# Mutations in a helical minibinder against a pentapeptide repeat-containing protein

The site on this pentapeptide repeat-containing protein from Alphaproteobacteria posed a problem of mixed chemistry. Leucines and aromatic rings lay among arginines and acidic side chains, so a binder had to cover nonpolar surface while leaving charged groups either paired or exposed to water.

Target sequence: MPDLTSNCPACAALCCMALAFDAGPDFAFDKPAGLPCPNLTPDFGCQHFTHLEAAGFPGCVRYECKGAGQRVTQELFEGANWRDVPSLTRPMIAAFAAMRTVHEGLELLEAAARLGLPPSLEQERETLLEAYLPPAWTEASLAAFAASDTPAALRAFLPKLRDWV

Starting binder, 88 residues: ESPRLRRLRRRWQRILDKGTPEQQLDFAEELLDAGDEESHEVAEEVLYYWALFTAPDIEDRDMLARFERLFDRLFERAERIRQRLAAQ

Here is the predicted structure of the unmutated complex.
Amino acid sequence: MPDLTSNCPACAALCCMALAFDAGPDFAFDKPAGLPCPNLTPDFGCQHFTHLEAAGFPGCVRYECKGAGQRVTQELFEGANWRDVPSLTRPMIAAFAAMRTVHEGLELLEAAARLGLPPSLEQERETLLEAYLPPAWTEASLAAFAASDTPAALRAFLPKLRDWV
Amino acid sequence: ESPRLRRLRRRWQRILDKGTPEQQLDFAEELLDAGDEESHEVAEEVLYYWALFTAPDIEDRDMLARFERLFDRLFERAERIRQRLAAQ
Repeated sequence: MPDLTSNCPACAALCCMALAFDAGPDFAFDKPAGLPCPNLTPDFGCQHFTHLEAAGFPGCVRYECKGAGQRVTQELFEGANWRDVPSLTRPMIAAFAAMRTVHEGLELLEAAARLGLPPSLEQERETLLEAYLPPAWTEASLAAFAASDTPAALRAFLPKLRDWV
Repeated sequence: ESPRLRRLRRRWQRILDKGTPEQQLDFAEELLDAGDEESHEVAEEVLYYWALFTAPDIEDRDMLARFERLFDRLFERAERIRQRLAAQ
């Protein structure tokens, strides 16, 4: 089971690059998806990290990549980053989106484990979990997973939990 | 996947990424009010996520009661379908 908590020091600031901001109560300015946030420091930190709410970024306080960012950076791209190697920008964005799907599914499957499911539902949960936890990910296998029927199978599994939630 | 379902799931992803637990329930209510099949499918996704992941962190009893009412609404549609099929 990977770490489902963000470790931003081990990440190339993938959420700050990949995700859009809509100016308003949660973000002080608009930012298009795929462009680096102006507040990024050279070392992939945030110049407002200790005072995000006061600086107009409560949306950044609430955001949690669930560990997808460090996993993409360290496991798929071996610590490389899109600033030093600009050709990695689009591959890292794509991998980040797919890894978020994986980690969101993992947290749901882990939460479902706490429900005391009957044997048939527990077996179905374990089968889904195996698909979400291969021995290793590559860019290709992660892309194939995101395009597969597995995310839809998890969505179809959730309503079966009615009597245990 | 239809263009509408894609748009609804994209809205859910933005709320999941950046929204509050209350905004998650607001979206679920909007979807249930719309009443069509695709909206109901996404409302299921939202409300089961809320039940499994969001609810354990919520201490606000009014918000939990609101969740329970919205969760019950998911099954009102299924009950109407079952009654319609049983009448055939």

All structures and effects on binding described here were computed predictions, presumably reasonable but never measured. Each candidate was made from the parent sequence, meaning the best design at that point, and compared with it.

## L to A at position 52

The candidate with L to A at position 52 was predicted to bind far less avidly than the parent sequence. On binder helix 3, L52 had rested against target L108, L115 and V165. With alanine, the binder could not be placed reliably. A methyl group was probably too short to cover this hydrophobic patch, and leucine was kept.

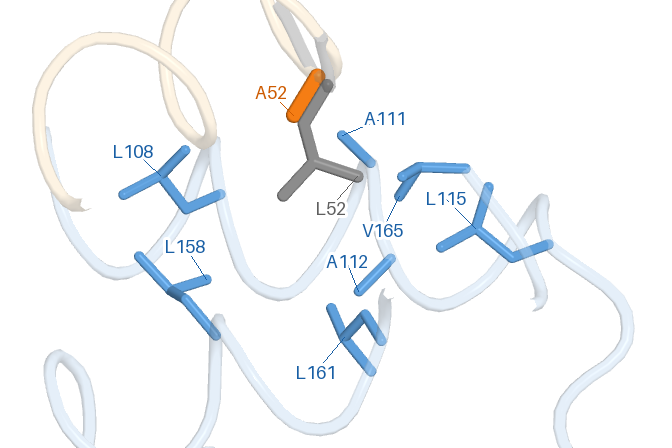
L to A at position 52, overlaid on the parent's pose near target L108, L115 and V165, with the old side chain gray, the new one orange and target residues blue. In every panel, a dashed line is a polar contact in that particular model; a bond that most other predictions lack is treated as absent in the text.

## E to Y at position 45 and A to Y at position 51

With E to Y at position 45 and A to Y at position 51, much predicted affinity was lost. In the parent's helix 3, E45 formed a salt bridge with target R155, and A51 touched target V165. The candidate had no dependable binding arrangement and was dropped. The bulky rings may have crowded the interface, although neither mutation was tested alone.

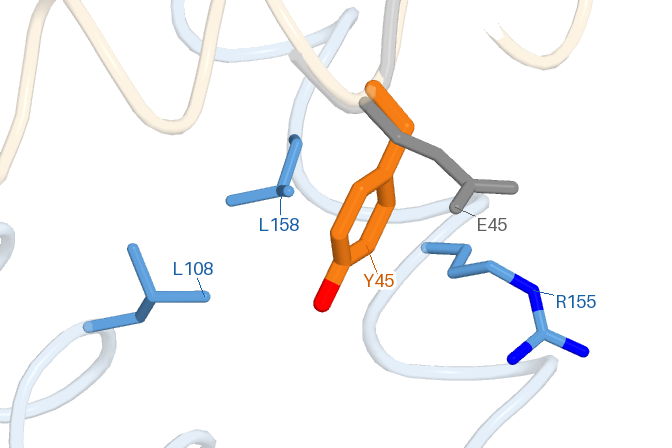
E to Y at position 45, overlaid on the parent's pose beside target L108, R155 and L158.

## E to R at position 44

On this prediction, E to R at position 44 made binding far weaker. E44, on binder helix 3, had lain against target P159, and the candidate's placement was uncertain. That contact did not explain so large a loss. Glutamate was retained.

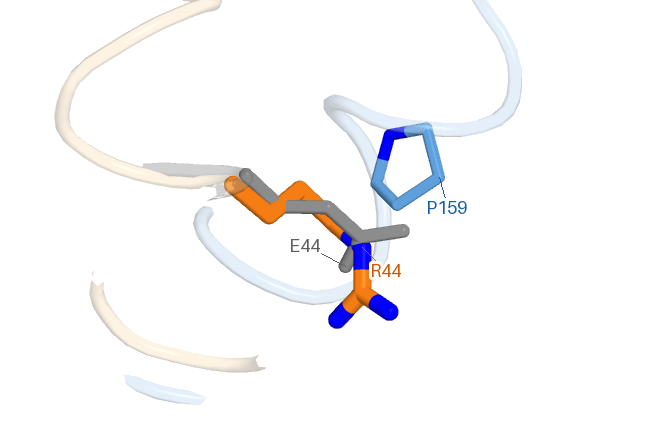
E to R at position 44, with target P159.

## D to S at position 57

It seemed that D to S at position 57 left predicted affinity about where it was. Neither residue made lasting contact with the target from this part of helix 3, so the charge probably mattered little. The parent sequence stood.

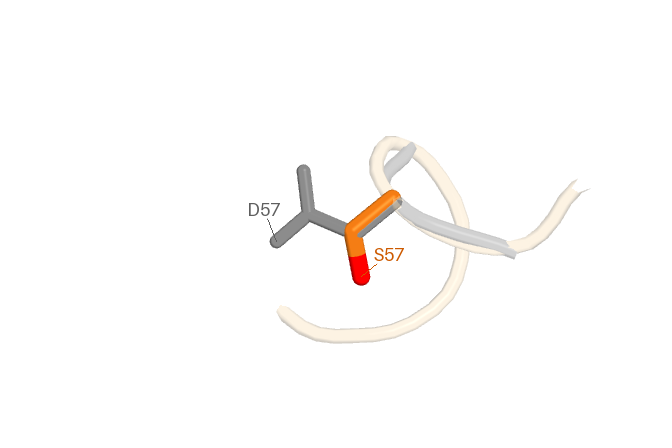
D to S at position 57, with no target residue near enough to draw.

## K to F at position 18

K to F at position 18 was expected to raise affinity greatly. On binder helix 1, K18 had touched target F27 and hydrogen-bonded to the backbone of target A20. F18 gave up that bond but nestled among target L19, F27, G59 and Y63, keeping its own backbone hydrogen bond to target R62. An aromatic ring presumably suited this largely nonpolar pocket better than a charged amine, which is costly to remove from water.

Elsewhere, binder R14 gained a hydrogen bond to the target A20 backbone, and binder F53 reached target L108 and A111, while binder Y49 and L52 lost their packing against L108. This candidate became the parent sequence.

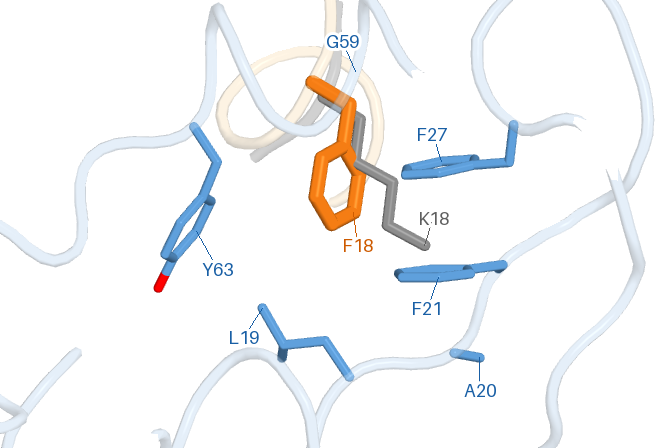
K to F at position 18, among target L19, F27, G59 and Y63.

## E to Q at position 45

The candidate with E to Q at position 45 was predicted to bind about as well as the parent sequence. Glutamine still lay against target R155 but could not form the salt bridge, suggesting that the charge pair was dispensable. The mutation was not carried forward.

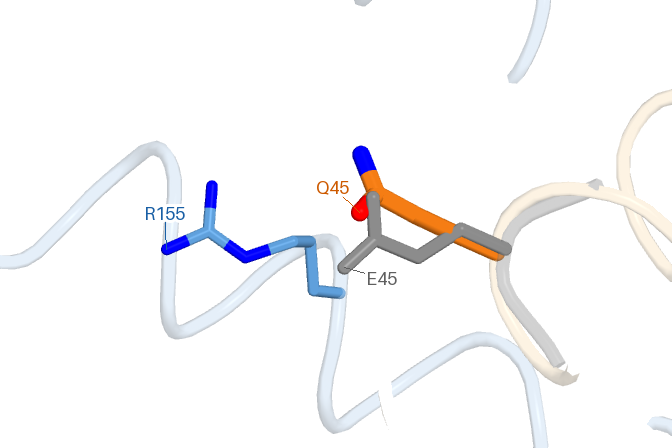
E to Q at position 45, beside target R155.

## L to K at position 16 and F to M at position 75

With L to K at position 16 and F to M at position 75, computed affinity was neither clearly gained nor lost. On helix 1, L16 had only grazed target E104, whereas lysine formed a salt bridge with it. On helix 4, methionine preserved the contact with target R162. Binder R14 also settled against target A20. The two mutations could have been individually neutral or offsetting, and neither was kept.

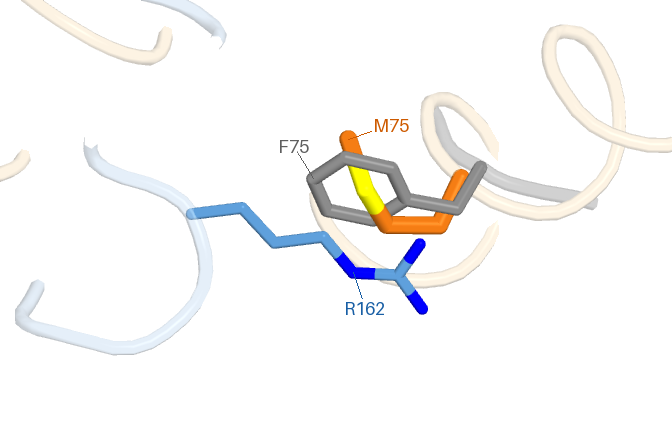
F to M at position 75, beside target R162.

## F to Q at position 75

As modelled, F to Q at position 75 made binding stronger. Glutamine lay against target R162, just as phenylalanine and methionine had, so the contacts alone did not explain the gain. A polar amide may have been more comfortable than either nonpolar group beside a charged, hydrated arginine. Q75 joined F18 in the parent sequence.

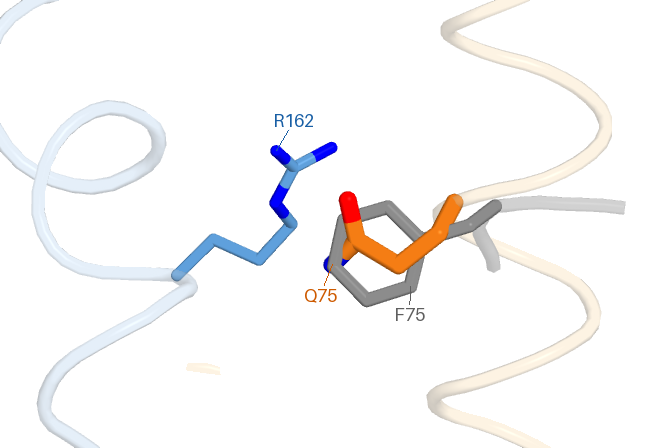
F to Q at position 75, beside target R162.

## L to R at position 16

L to R at position 16 appeared to leave predicted affinity essentially unchanged. Like lysine before it, arginine turned a marginal contact with target E104 into a salt bridge. The attraction may only have repaid the cost of desolvating the charges and ordering a flexible side chain. Leucine stayed.

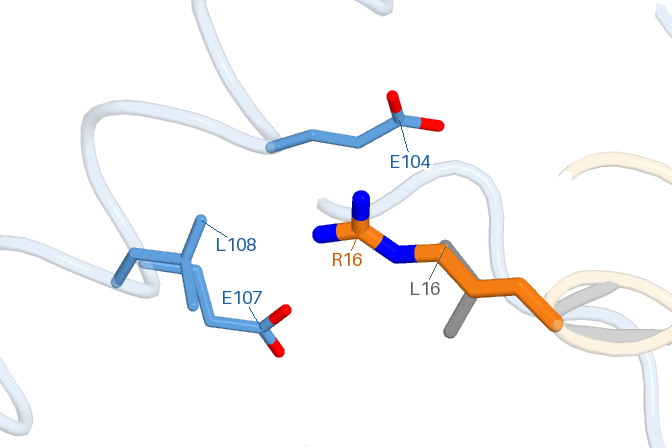
L to R at position 16, near target E104, E107 and L108.

## T to V at position 20

T to V at position 20 was expected to leave affinity intact. From the binder loop after helix 1, both residues leaned on target R62. Their branched shapes are similar, so the threonine hydroxyl seemed unnecessary. The parent sequence was unchanged.

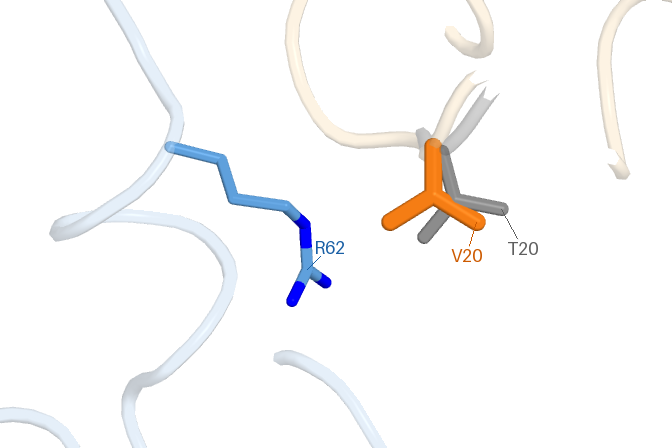
T to V at position 20, beside target R62.

## Y to K at position 49

The candidate with Y to K at position 49 was predicted to bind about as avidly as the parent sequence. Y49, on helix 3, had only brushed target K66, E107 and L108, whereas lysine packed against L108, presumably through its methylene groups. Binder L52 gained contact with target L108 and V165, and binder E45 reached target L158 but lost its salt bridge to target R155. The rearrangement brought no evident net benefit, and tyrosine remained.

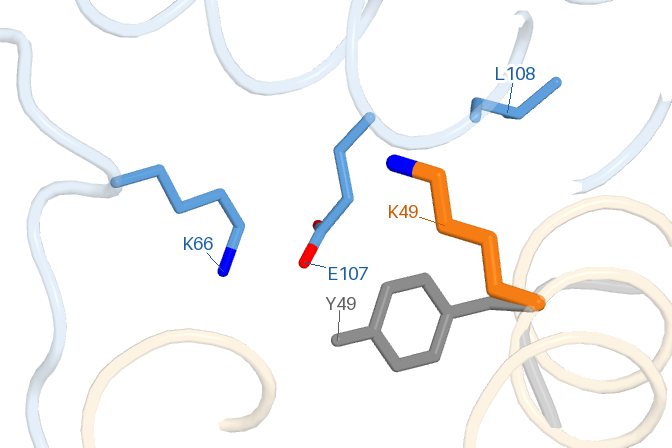
Y to K at position 49, near target K66, E107 and L108.

## F to I at position 53 and R to Q at position 77

As a result of F to I at position 53 and R to Q at position 77, predicted affinity was gained. On helix 3, isoleucine kept the contacts with target E107 and L108 but gave up target A111. Position 77, on helix 4, had no persistent target contact before or after.

Binder Y49 gained a hydrogen bond to target K66, and binder L52 gained packing against target L108 and V165. The smaller isoleucine may have let helix 3 seat better, but the gain could be credited only to the pair. Both mutations entered the parent sequence.

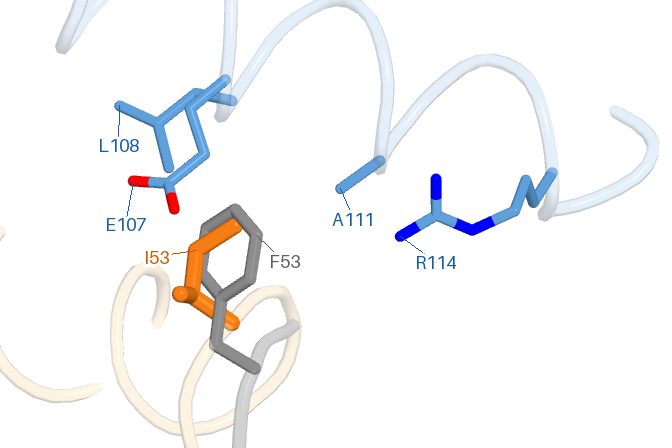
F to I at position 53, near target E107, L108, A111 and R114.

## Q to H at position 13

On this prediction, Q to H at position 13 made little difference to binding. Q13, on helix 1, had hydrogen-bonded to target E104, which histidine scarcely reached. Water may have replaced the bond at little cost. Glutamine was kept.

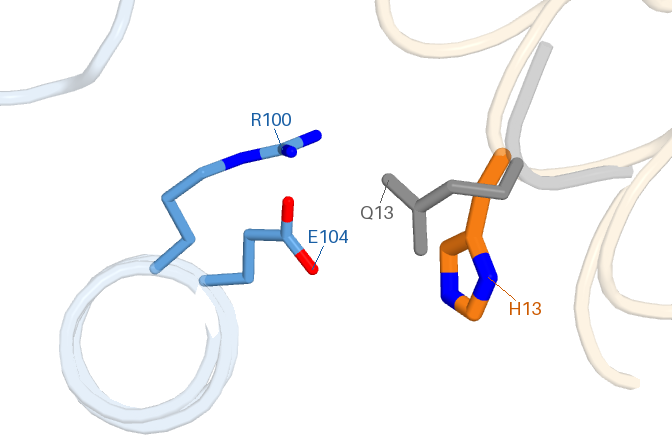
Q to H at position 13, near target R100 and E104.

## E to M at position 1

It seemed that E to M at position 1 left computed affinity about where it was. Neither residue engaged the target consistently from the binder's N-terminal loop, and the mutation was not adopted.

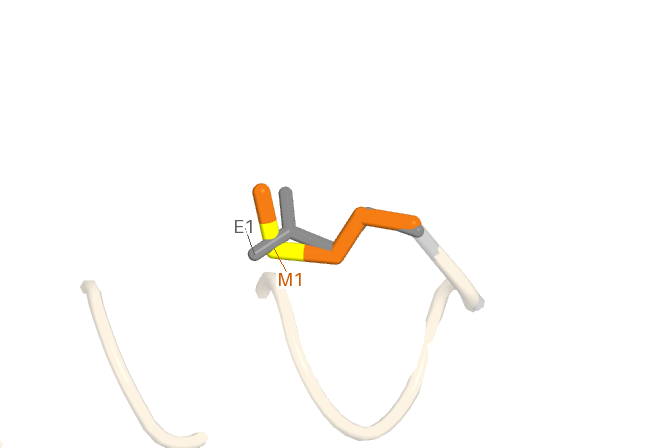
E to M at position 1, with no target residue near enough to draw.

## R to E at position 14

R to E at position 14 was expected to leave affinity roughly intact. On helix 1, R14 had formed a salt bridge with target D22 and a hydrogen bond to the target A20 backbone. Glutamate lost both and put a like charge near D22, while binder F71 lost contact with target R162. The contacts did not explain this tolerance, though solvent may have screened the charges. Arginine stayed.

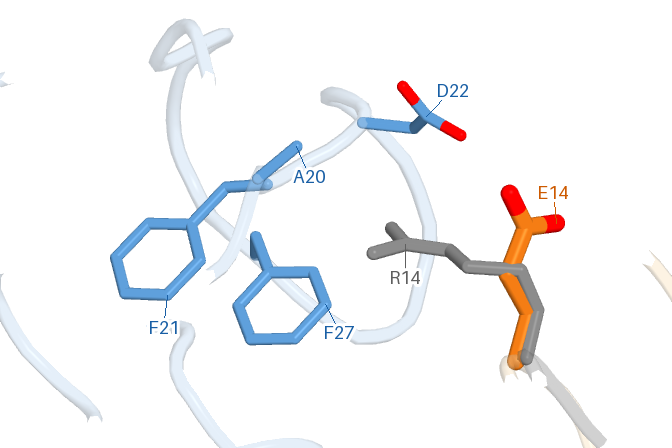
R to E at position 14, near target A20, F21, D22 and F27.

## The resulting design

The best design carried K to F at position 18, F to I at position 53, F to Q at position 75 and R to Q at position 77. It was predicted to bind far better than the start, with a confidently modelled interface.

Final sequence: ESPRLRRLRRRWQRILDFGTPEQQLDFAEELLDAGDEESHEVAEEVLYYWALITAPDIEDRDMLARFERLFDRLQEQAERIRQRLAAQ

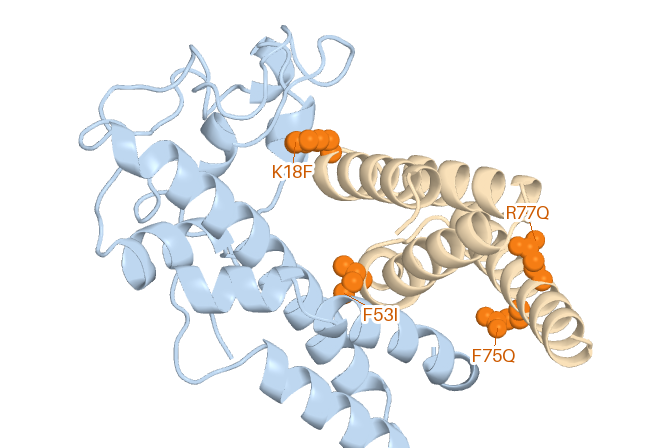
The whole final complex, with the target pale blue, the binder pale orange and side chains that differ from the start as orange spheres.

## What this target wanted from a binder

The predictions favored hydrophobic side chains in two places: an aromatic ring at binder position 18, among target L19, F27, G59 and Y63, and leucine at position 52, against target L108, A111, L115 and V165. Binder Y48 covered target L158, P159, L161 and R162, and binder D17 paired with target R100, although neither was varied. The predictions also favored polar glutamine at position 75 beside target R162, and I53 together with Q77.

Salt bridges appeared to matter less, since adding one at binder position 16 or removing one at 14 or 45 changed little. The mutations to avoid, on these predictions, were shortening L52 to alanine, placing arginine at position 44, and introducing tyrosines at positions 45 and 51 together.